Q: The target is a bacterial Gfo/Idh/MocA family oxidoreductase, possibly just one domain of it: MKKLRIGLVGAGRMGAFHAETIEKRLSGAELYAVADPVSGAAEKLIHTLGSSAKAYDNPLDMFKDSGVDGVVIASPARTHAENIIRAAQNGKAVFCEKPMAVTIEEADRVIQTVNEYNVPLQVGFNLL

The starting antibody Fv, with its heavy (HC) and light (LC) chains each numbered sequentially, is: VH: EVQLQQSGPELVKPGASVKMSCKASGYILALYETHWVKQKPGQGLEWIGYIFLLFDETKYNEKFKGKATLTSDKSSSTAYMELSSLASEDSAVYYCARLAGYGEFDYWGQGTLVTVSA VL: NIMMTQSPSSLAVSAGEKVTMSCKSSQSVFDEDDGIDYLAWYQQKPGQSPKLLIYWASDRASGVPDRFTGSGSGTDFTLTISSVQAEDLAVYYCHQYLDTYTFGGGTKLEIK

Here is the predicted structure of the unmutated complex.
Amino acid sequence: MKKLRIGLVGAGRMGAFHAETIEKRLSGAELYAVADPVSGAAEKLIHTLGSSAKAYDNPLDMFKDSGVDGVVIASPARTHAENIIRAAQNGKAVFCEKPMAVTIEEADRVIQTVNEYNVPLQVGFNLL
Amino acid sequence: EVQLQQSGPELVKPGASVKMSCKASGYILALYETHWVKQKPGQGLEWIGYIFLLFDETKYNEKFKGKATLTSDKSSSTAYMELSSLASEDSAVYYCARLAGYGEFDYWGQGTLVTVSA
Amino acid sequence: NIMMTQSPSSLAVSAGEKVTMSCKSSQSVFDEDDGIDYLAWYQQKPGQSPKLLIYWASDRASGVPDRFTGSGSGTDFTLTISSVQAEDLAVYYCHQYLDTYTFGGGTKLEIK
């Protein structure tokens, strides 16, 4: 079976943890891409990890990449709802750190969108 | 498996310096903050500082600025702490610890005992 | 600086008893942007390095038995051991990591 190709949102401390887990520890997945709006951050994580993943500045461009099967969202909590929604709109399975959203209104939009686009969403997960 | 292996105990004279090591295995050292923590005999834990190669960051507790120097070598997967101008109050066990992605210290070394004796 | 105060400093109980210990911070360790209390509990058995028990105030680390429960939020936190076992003899430290890294003074648990 082919490995699940993962796009990672966020190249910070939490993102580095998830990147290593995906690339080095998960047998059914590979790190395909990393997105972070801070100039050079995605590239530095990829280089430090020794990965062949693609780098994106804008997560939206990564969500449109047909090579991405699912996304892991490890960016700041305030960005979670929008990233889930945009990934779901592009047919990507979503794995997101807690919390799913910072307001009830955002949470309702997330649930509505993932149901509309029929994509898996998992919140507050451990990739191990 | 994740492990942090620290260098052995040190017996040193006042005024000297000591450099101890913390060798990481089972993970890529550069992707994580490596923290150092002091514990005097029979006492609690005191944070010294961290080094983080991914962001080229080193941060110190103000109390330890000038006392501790943190370095790291990606190629050997080893973090180092040097303590300078040693005095009796520096006698302690020194731990290295990895900061997990969620911000907690999930793995600790076994500790390096430093004894400062005249 | 966020100061951490633990109580009691020590206690002794019989195996099978329930134990609670308190950790208070001088200011909130809750991050409103993340929705997280940056509070952890560590166990240090005699002659050993500290071992993570609880992170984010209430999440058990991998391999930690169900008898260990973290609770509380903001400035007031509790570690509970529902049925103390002989191997739980240790000093327990709370630790805040919202702003720098500060440990409490520890609670020493002895088994009668």
């Amino acid at each position: 079976m082919k490995k699940l190709r993962i796009g990672l949102v966020g190249a910070g401390r939490m993102g580095a943890f998830h990147a290593e887990t995906i690339e080095k520890r998960l047998s059914g997945a590979e790190l395909y891409a990393v997105a972070d709006p801070v100039s050079g951050a995605a590239e530095k994580l990829i280089h430090t990890l020794g990965s062949s993943a693609k780098a994106y500045d804008n997560p939206l461009d990564m969500f449109k990449d047909s090579g991405v099967d699912g996304v892991v969202i490890a960016s700041p909590a305030r960005t979670h709802a929008e990233n889930i929604i945009r990934a779901a709109q592009n047919g990507k399975a979503v794995f997101c750190e807690k919390p799913m959203a910072v307001t009830i209104e955002e949470a309702d939009r997330v649930i509505q969108t993932v149901n509309e686009y029929n994509v898996p969403l998992q919140v507050g997960f451990n990739l191990l | 498996e994740v492990q942090l292996q620290q260098s052995g105990p040190e017996l040193v004279k006042p005024g000297a310096s000591v450099k101890m090591s913390c060798k990481a295995s089972g993970y890529i050292l550069a992707l994580y903050e490596t923290h150092w923590v002091k514990q005097k005999p029979g006492q609690g834990l005191e944070w010294i500082g961290y080094i983080f190669l991914l962001f080229d960051e080193t941060k110190y507790n103000e109390k330890f600025k000038g006392k501790a120097t943190l370095t790291s070598d990606k190629s050997s997967s080893t973090a180092y702490m040097e303590l300078s101008s040693l005095a009796s109050e520096d006698s302690a066990v020194y731990y290295c610890a990895r900061l997990a992605g969620y911000g907690e210290f999930d793995y600790w070394g076994q500790g390096t005992l430093v004894t400062v004796s005249a | 600086n966020i100061m951490m105060t633990q109580s009691p400093s020590s206690l002794a109980v019989s195996a099978g008893e329930k134990v609670t210990m308190s950790c208070k911070s001088s200011q909130s360790v809750f991050d409103e942007d993340d929705g997280i209390d940056y509070l952890a509990w560590y166990q240090q058995k005699p002659g050993q390095s500290p071992k993570l028990l609880i992170y984010w105030a209430s999440d058990r680390a991998s391999g930690v038995p169900d008898r260990f429960t973290g609770s509380g939020s903001g400035t007031d936190f509790t570690l509970t051991i529902s049925s103390v076992q002989a191997e739980d003899l240790a000093v327990y430290y709370c630790h805040q990591y919202l702003d720098t890294y500060t440990f409490g003074g520890g609670t020493k648990l002895e088994i009668k």

A: Every structure and binding outcome here comes from computational prediction, not measurement.

Q: The first mutant changes HC glutamate 104 to tryptophan and LC glycine 35 to glutamine. Neither original residue steadily touches the target. Would this likely compromise the binder's hold?

A: Yes, severely, the prediction suggests. No reliable binding arrangement emerges, and the original contacts do not explain why.

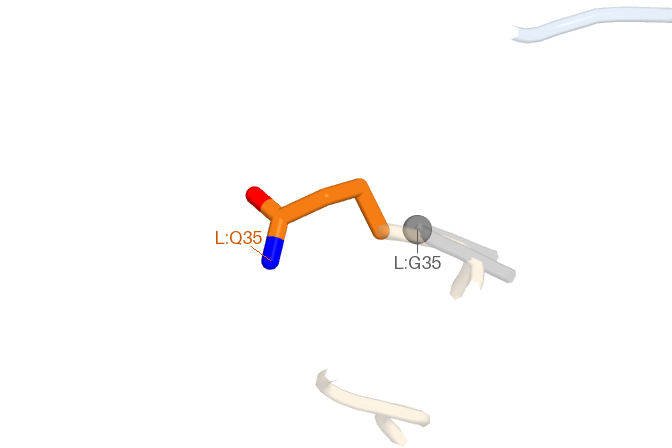
LC glycine 35 to glutamine is overlaid on the earlier pose with no target residue near enough to draw, in close-up colours of gray for old side chains, orange for new and blue for the target. Here and below, any dashes link polar atoms that lie close in one sampled model; a bond that most other predictions lack is treated as absent in the text.

Q: HC Phe52 rests against target Arg13, while LC Asp34 grazes target Ala77 and Pro99. Is the binder improved by HC phenylalanine 52 to tyrosine with LC aspartate 34 to tyrosine?

A: It appears not; predicted binding hardly changes. HC Tyr52 keeps the Arg13 contact, and LC Tyr34 meets target Met14 and Pro76. LC Asp33 gains a backbone hydrogen bond to target Ala77 and a salt bridge to Arg78. Extra contacts evidently need not bring a benefit.

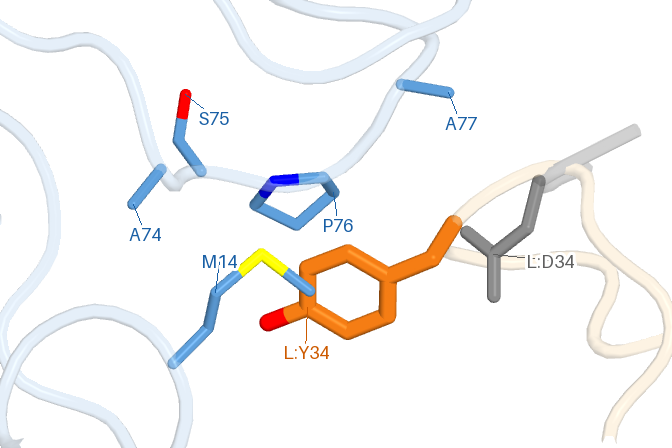
LC aspartate 34 to tyrosine is shown with target Met14, Pro76 and Ala77.

Q: How does HC phenylalanine 52 to tyrosine look when paired with HC glycine 101 to proline? The glycine only skims target Arg13, Met14 and Phe17.

A: Unremarkable, with predicted binding about the same. HC Pro101 settles against target Met14 and Phe17, but HC Tyr52 only brushes the target and HC Ile28 loses target Leu49. Gains and losses may cancel.

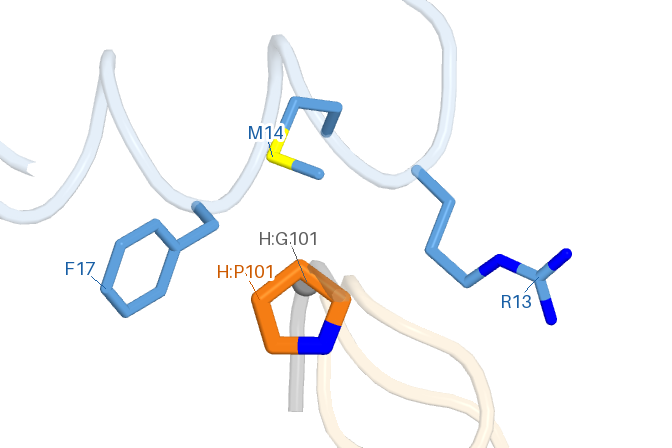
HC glycine 101 to proline is shown with target Arg13, Met14 and Phe17.

Q: HC Leu31 lies against target Ala16, Glu20 and Thr48, and HC Phe55 against target Gly12. Does changing HC leucine 31 to serine and phenylalanine 55 to methionine favour binding or disfavour it?

A: It strongly disfavours it in the prediction, which finds no dependable pose. Serine offers little nonpolar surface and methionine is floppier than a ring, so either could loosen the fit.

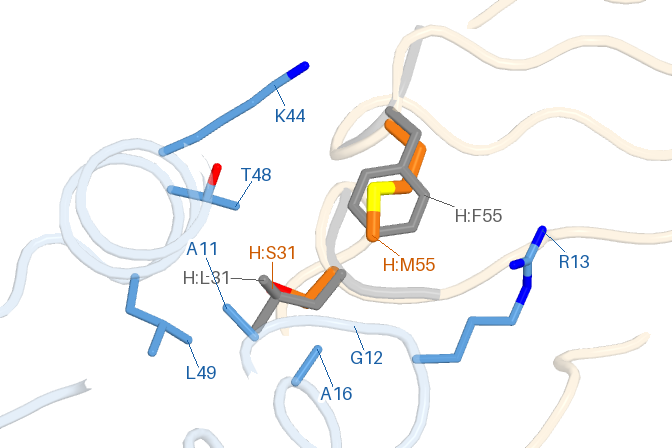
HC leucine 31 to serine and phenylalanine 55 to methionine are shown with target Gly12, Ala16 and Thr48.

Q: HC Tyr32 touches target Phe17 and hydrogen-bonds to Glu20. HC Glu33 and Asp56 form salt bridges with target Arg13 and Lys44 respectively, and LC Trp56 leans on target Lys98. Would the hold suffer from HC tyrosine 32 to leucine, glutamate 33 to leucine and aspartate 56 to glutamine, plus LC tryptophan 56 to leucine?

A: Yes, it is predicted to weaken greatly. The binder shifts to another pose, with HC Leu32, Leu33 and Gln56 on target Pro120, Gln122 and Leu26 respectively, and LC Leu56 on target Ile111. Removing the charges and hydroxyl together probably strips away what positions the binder.

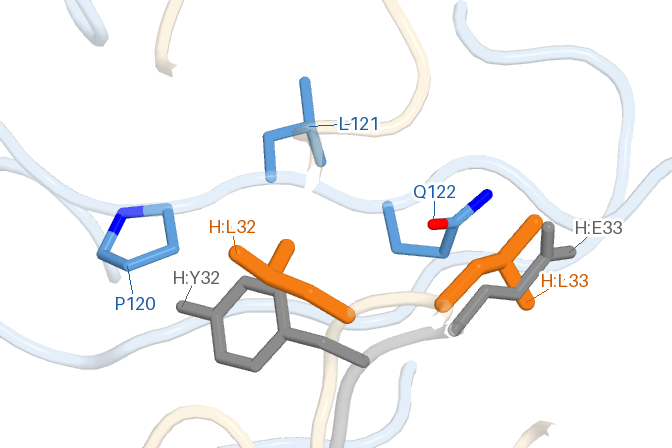
HC tyrosine 32 to leucine and glutamate 33 to leucine are shown near target Pro120 and Gln122, with the old binder overlaid on the mutant's pose.

Q: Is the binder improved by HC phenylalanine 52 to tyrosine, glutamate 57 to aspartate and alanine 100 to leucine, with LC tyrosine 38 to alanine? HC Phe52 touches target Arg13, HC Glu57 forms a salt bridge with it, and the other two have no lasting contact.

A: It appears so; predicted binding improves, and this becomes the current lead. HC Leu100 reaches target Phe17, while HC Tyr52 only grazes the target and neither HC Asp57 nor LC Ala38 engages it. Covering that aromatic ring with leucine plausibly outweighs the lost salt bridge, though no replacement is isolated.

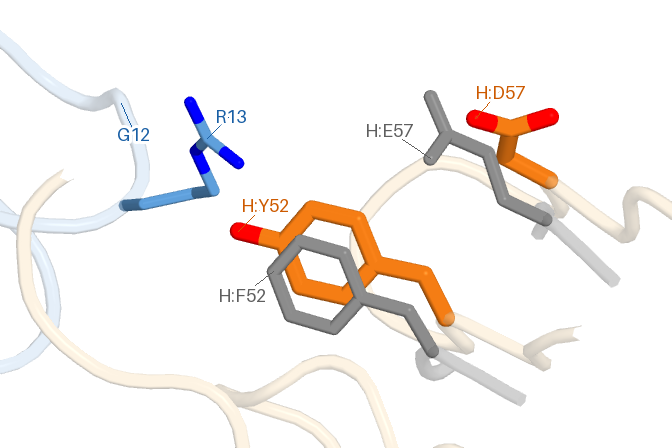
HC phenylalanine 52 to tyrosine and glutamate 57 to aspartate are shown with target Gly12 and Arg13.

Q: On that lead, how do HC leucine 31 to valine, leucine 53 to proline and glycine 101 to proline look? Leu31 touches target Ala16, Glu20 and Thr48, Leu53 has no steady partner, and Gly101 skims target Arg13 and Met14.

A: Promising: predicted binding improves, making this the current lead. HC Val31 keeps target Ala16 and Glu20, HC Pro101 fits against target Arg13, Met14 and Phe17, and HC Pro53 has no steady contact. HC Leu54 gains target Leu45 and HC Asp57 pairs with target Arg13, although LC Asp59 loses its salt bridge to target Lys98. A smaller side chain and stiffer loops may seat the binder better, but Pro101 brought no net gain earlier, so context probably matters.

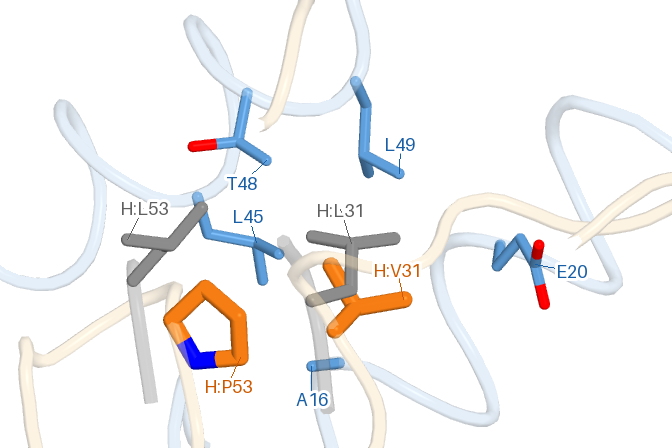
HC leucine 31 to valine and leucine 53 to proline are shown with target Ala16, Glu20, Leu45 and Thr48.

Q: Starting from those Val31 and Pro101 contacts, does HC valine 31 to leucine with proline 101 to phenylalanine favour binding or disfavour it?

A: It disfavours it heavily in the prediction. HC Leu31 trades target Ala16 for Thr48, while HC Phe101 keeps proline's partners. Despite some new contacts elsewhere, the HC Asp57 salt bridge and the contact between HC Leu54 and target Leu45 vanish. Added bulk may disturb the seating.

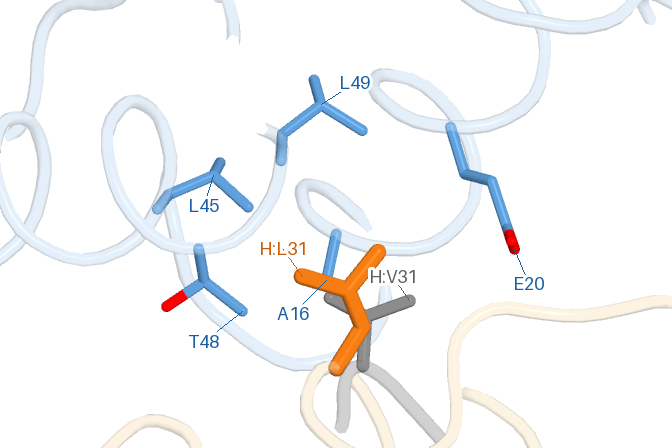
HC valine 31 to leucine is shown with target Ala16, Glu20 and Thr48.

Q: In the current lead, HC Tyr27 brushes target Glu20 and HC Tyr50 brushes target Arg13. HC Leu54 sits on target Lys44, Leu45 and Thr48, and HC Phe55 on target Ala11 and Lys44. Would HC tyrosine 27 to serine, tyrosine 50 to tryptophan, leucine 54 to tyrosine and phenylalanine 55 to valine compromise the hold?

A: Very likely; predicted binding falls sharply, with no trustworthy pose. Reshaping HC 54 and 55 may spoil the fit against the target's Lys44 helix, but any of these replacements could contribute.

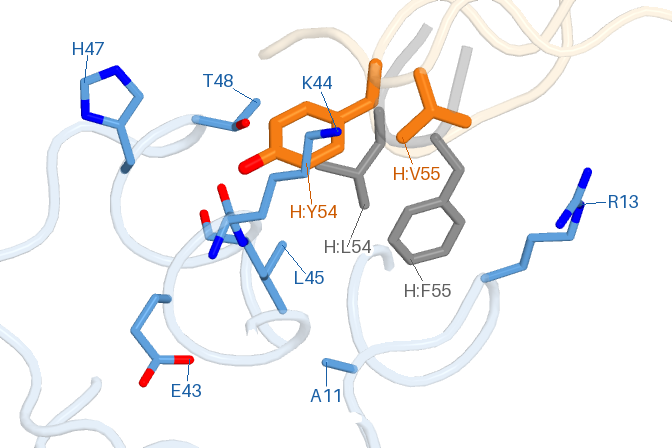
HC leucine 54 to tyrosine and phenylalanine 55 to valine are overlaid on the earlier pose near target Ala11, Lys44, Leu45 and Thr48.

Q: Is the binder improved by HC tyrosine 50 to glutamine, phenylalanine 55 to glutamine and proline 101 to leucine? These replace the light touch on target Arg13, the ring against Ala11 and Lys44, and the proline against Arg13, Met14 and Phe17.

A: It appears not; predicted binding worsens greatly. HC Gln50 loses contact, HC Gln55 only skims the surface, and HC Leu101 keeps target Met14 and Phe17 but not Arg13. The HC Asp57 salt bridge also goes. Flexible side chains probably support this patch less well than rings.

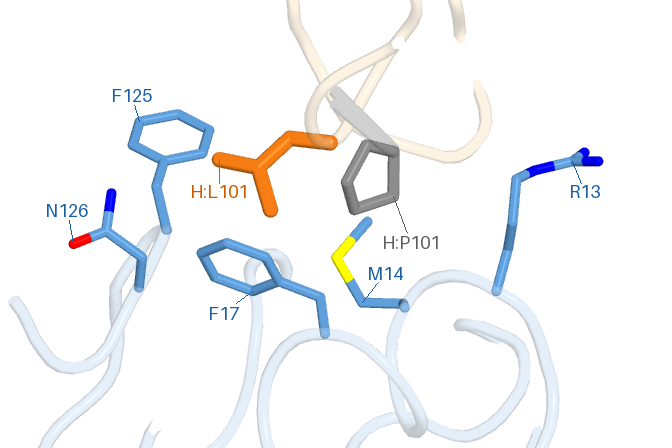
HC proline 101 to leucine is shown with target Arg13, Met14 and Phe17.

Q: How do HC tyrosine 50 to glutamine, leucine 54 to phenylalanine, phenylalanine 55 to isoleucine and tyrosine 102 to histidine look? The first three start from the contacts just described; Tyr102 touches target Met14, Phe17 and Phe125 and hydrogen-bonds to Glu97.

A: Poor; predicted binding deteriorates badly. HC Phe54 keeps leucine's partners, but HC Ile55 just grazes target Lys44. HC His102 retains target Met14 and the Glu97 bond while losing both phenylalanines. HC Gln50, Tyr52 and Asp57 no longer hold target Arg13. Preserving a hydrogen bond seems insufficient when the surrounding fit erodes.

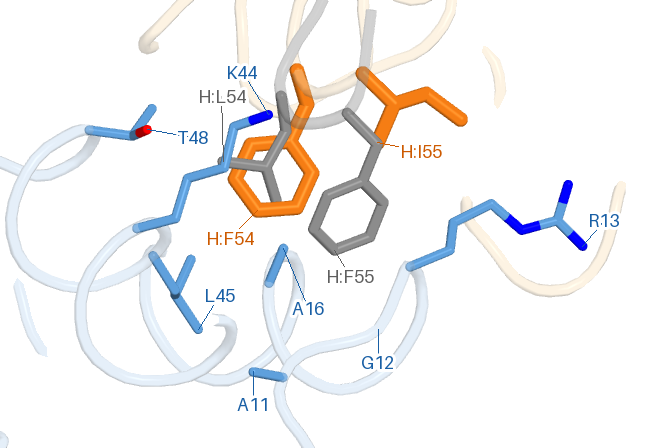
HC leucine 54 to phenylalanine and phenylalanine 55 to isoleucine are shown with target Lys44, Leu45 and Thr48.

Q: Neither HC Glu104 nor LC Ile36 steadily touches the target. Does HC glutamate 104 to tryptophan with LC isoleucine 36 to glutamate favour binding or disfavour it?

A: It favours it in the prediction, and this becomes the current lead. LC Glu36 forms a salt bridge with target Lys98, which had lost its acidic partner. That is the likelier cause, since HC Trp104 makes no steady contact and also appeared in the unsuccessful first mutant.

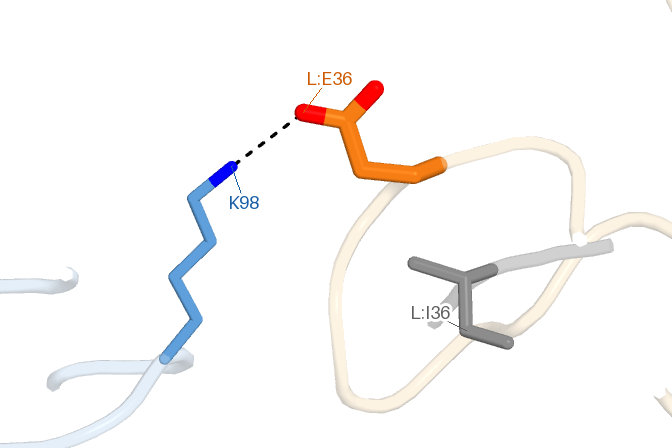
LC isoleucine 36 to glutamate is shown with target Lys98.

Q: HC Ile28 touches target Glu20, Lys24 and Leu49, with a backbone hydrogen bond to Glu20. Would HC isoleucine 28 to glutamate compromise the hold, together with valine 31 to isoleucine, leucine 100 to valine and proline 101 to isoleucine? Those three cover target Ala16 and Glu20, Phe17, and Arg13, Met14 and Phe17, respectively.

A: Yes, drastically, by the prediction, and no convincing pose remains. Glutamate near target Glu20 may be repelled, and the other replacements alter close nonpolar fits.

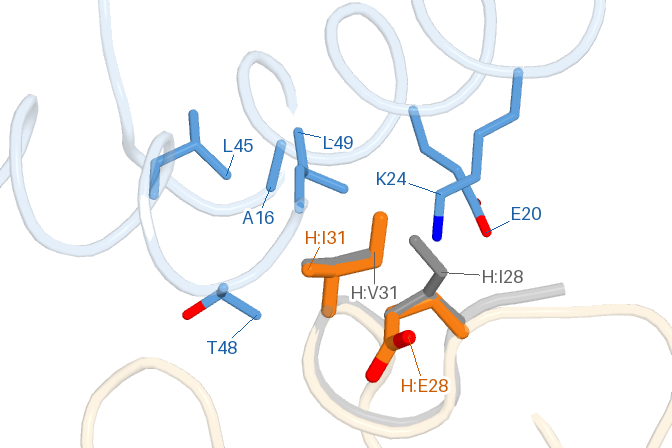
HC valine 31 to isoleucine and isoleucine 28 to glutamate are shown with target Ala16, Glu20, Lys24 and Leu49.

Q: Is the binder improved by HC valine 31 to asparagine, tyrosine 50 to phenylalanine, leucine 54 to tyrosine and aspartate 57 to tyrosine? Val31 touches target Ala16 and Glu20, and Leu54 the Lys44 helix; Tyr50 grazes target Arg13, and Asp57 pairs with it.

A: It appears not; predicted binding is far poorer and the pose uncertain. Losing a salt bridge while making nonpolar contacts more polar could explain it.

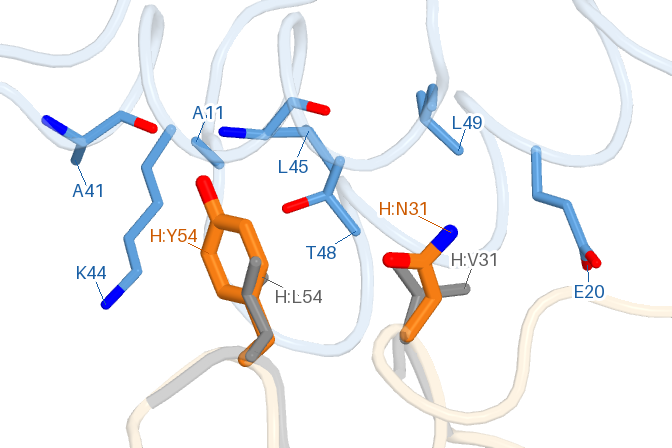
HC leucine 54 to tyrosine and valine 31 to asparagine are overlaid on the earlier pose near target Glu20, Lys44, Leu45 and Thr48.

Q: How do HC alanine 30 to isoleucine and valine 31 to tryptophan look? Ala30 brushes target Thr48, and Val31 rests on target Ala16 and Glu20.

A: Poor; predicted binding drops steeply, without a credible pose. Both enlarge side chains near the target's helices, so crowding is plausible.

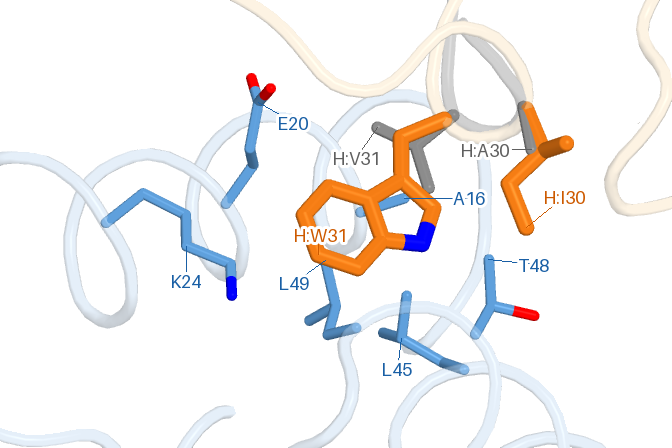
HC valine 31 to tryptophan and alanine 30 to isoleucine are overlaid on the earlier pose near target Ala16, Glu20 and Thr48.

Q: Which design is best overall?

A: The lead that gained LC Glu36, with a confidently modelled interface and far better predicted binding than the start. It also carries LC Ala38 and HC Val31, Tyr52, Pro53, Asp57, Leu100, Pro101 and Trp104: VH: EVQLQQSGPELVKPGASVKMSCKASGYILAVYETHWVKQKPGQGLEWIGYIYPLFDDTKYNEKFKGKATLTSDKSSSTAYMELSSLASEDSAVYYCARLLPYGWFDYWGQGTLVTVSA VL: NIMMTQSPSSLAVSAGEKVTMSCKSSQSVFDEDDGEDALAWYQQKPGQSPKLLIYWASDRASGVPDRFTGSGSGTDFTLTISSVQAEDLAVYYCHQYLDTYTFGGGTKLEIK

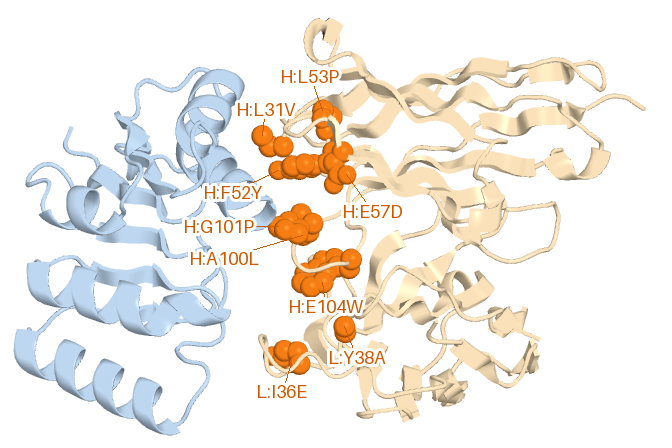
The final complex shows the target in pale blue, the binder in pale orange and side chains differing from the start as orange spheres.

Q: What does this target want from a binder?

A: The predictions favour close nonpolar cover of target Met14 and Phe17, supplied by HC Leu100, Pro101 and Tyr102, with tyrosines at HC 32 and 102 hydrogen-bonding to target Glu20 and Glu97. They favour aliphatic HC Ile28, compact Val31 and Leu54 against the helices bearing target Glu20 and Leu45, and aromatic rings at HC 52 and 55 near target Arg13 and Gly12. Acids suit the positive charges: HC Glu33 and Asp57 for target Arg13, and LC Glu36 for target Lys98.

They discourage bulky or polar residues at HC 31, enlarging HC Pro101 or Leu54, giving up the HC Phe55 ring, and removing the acids around target Arg13. Because every mutant combines replacements, each preference remains an inference.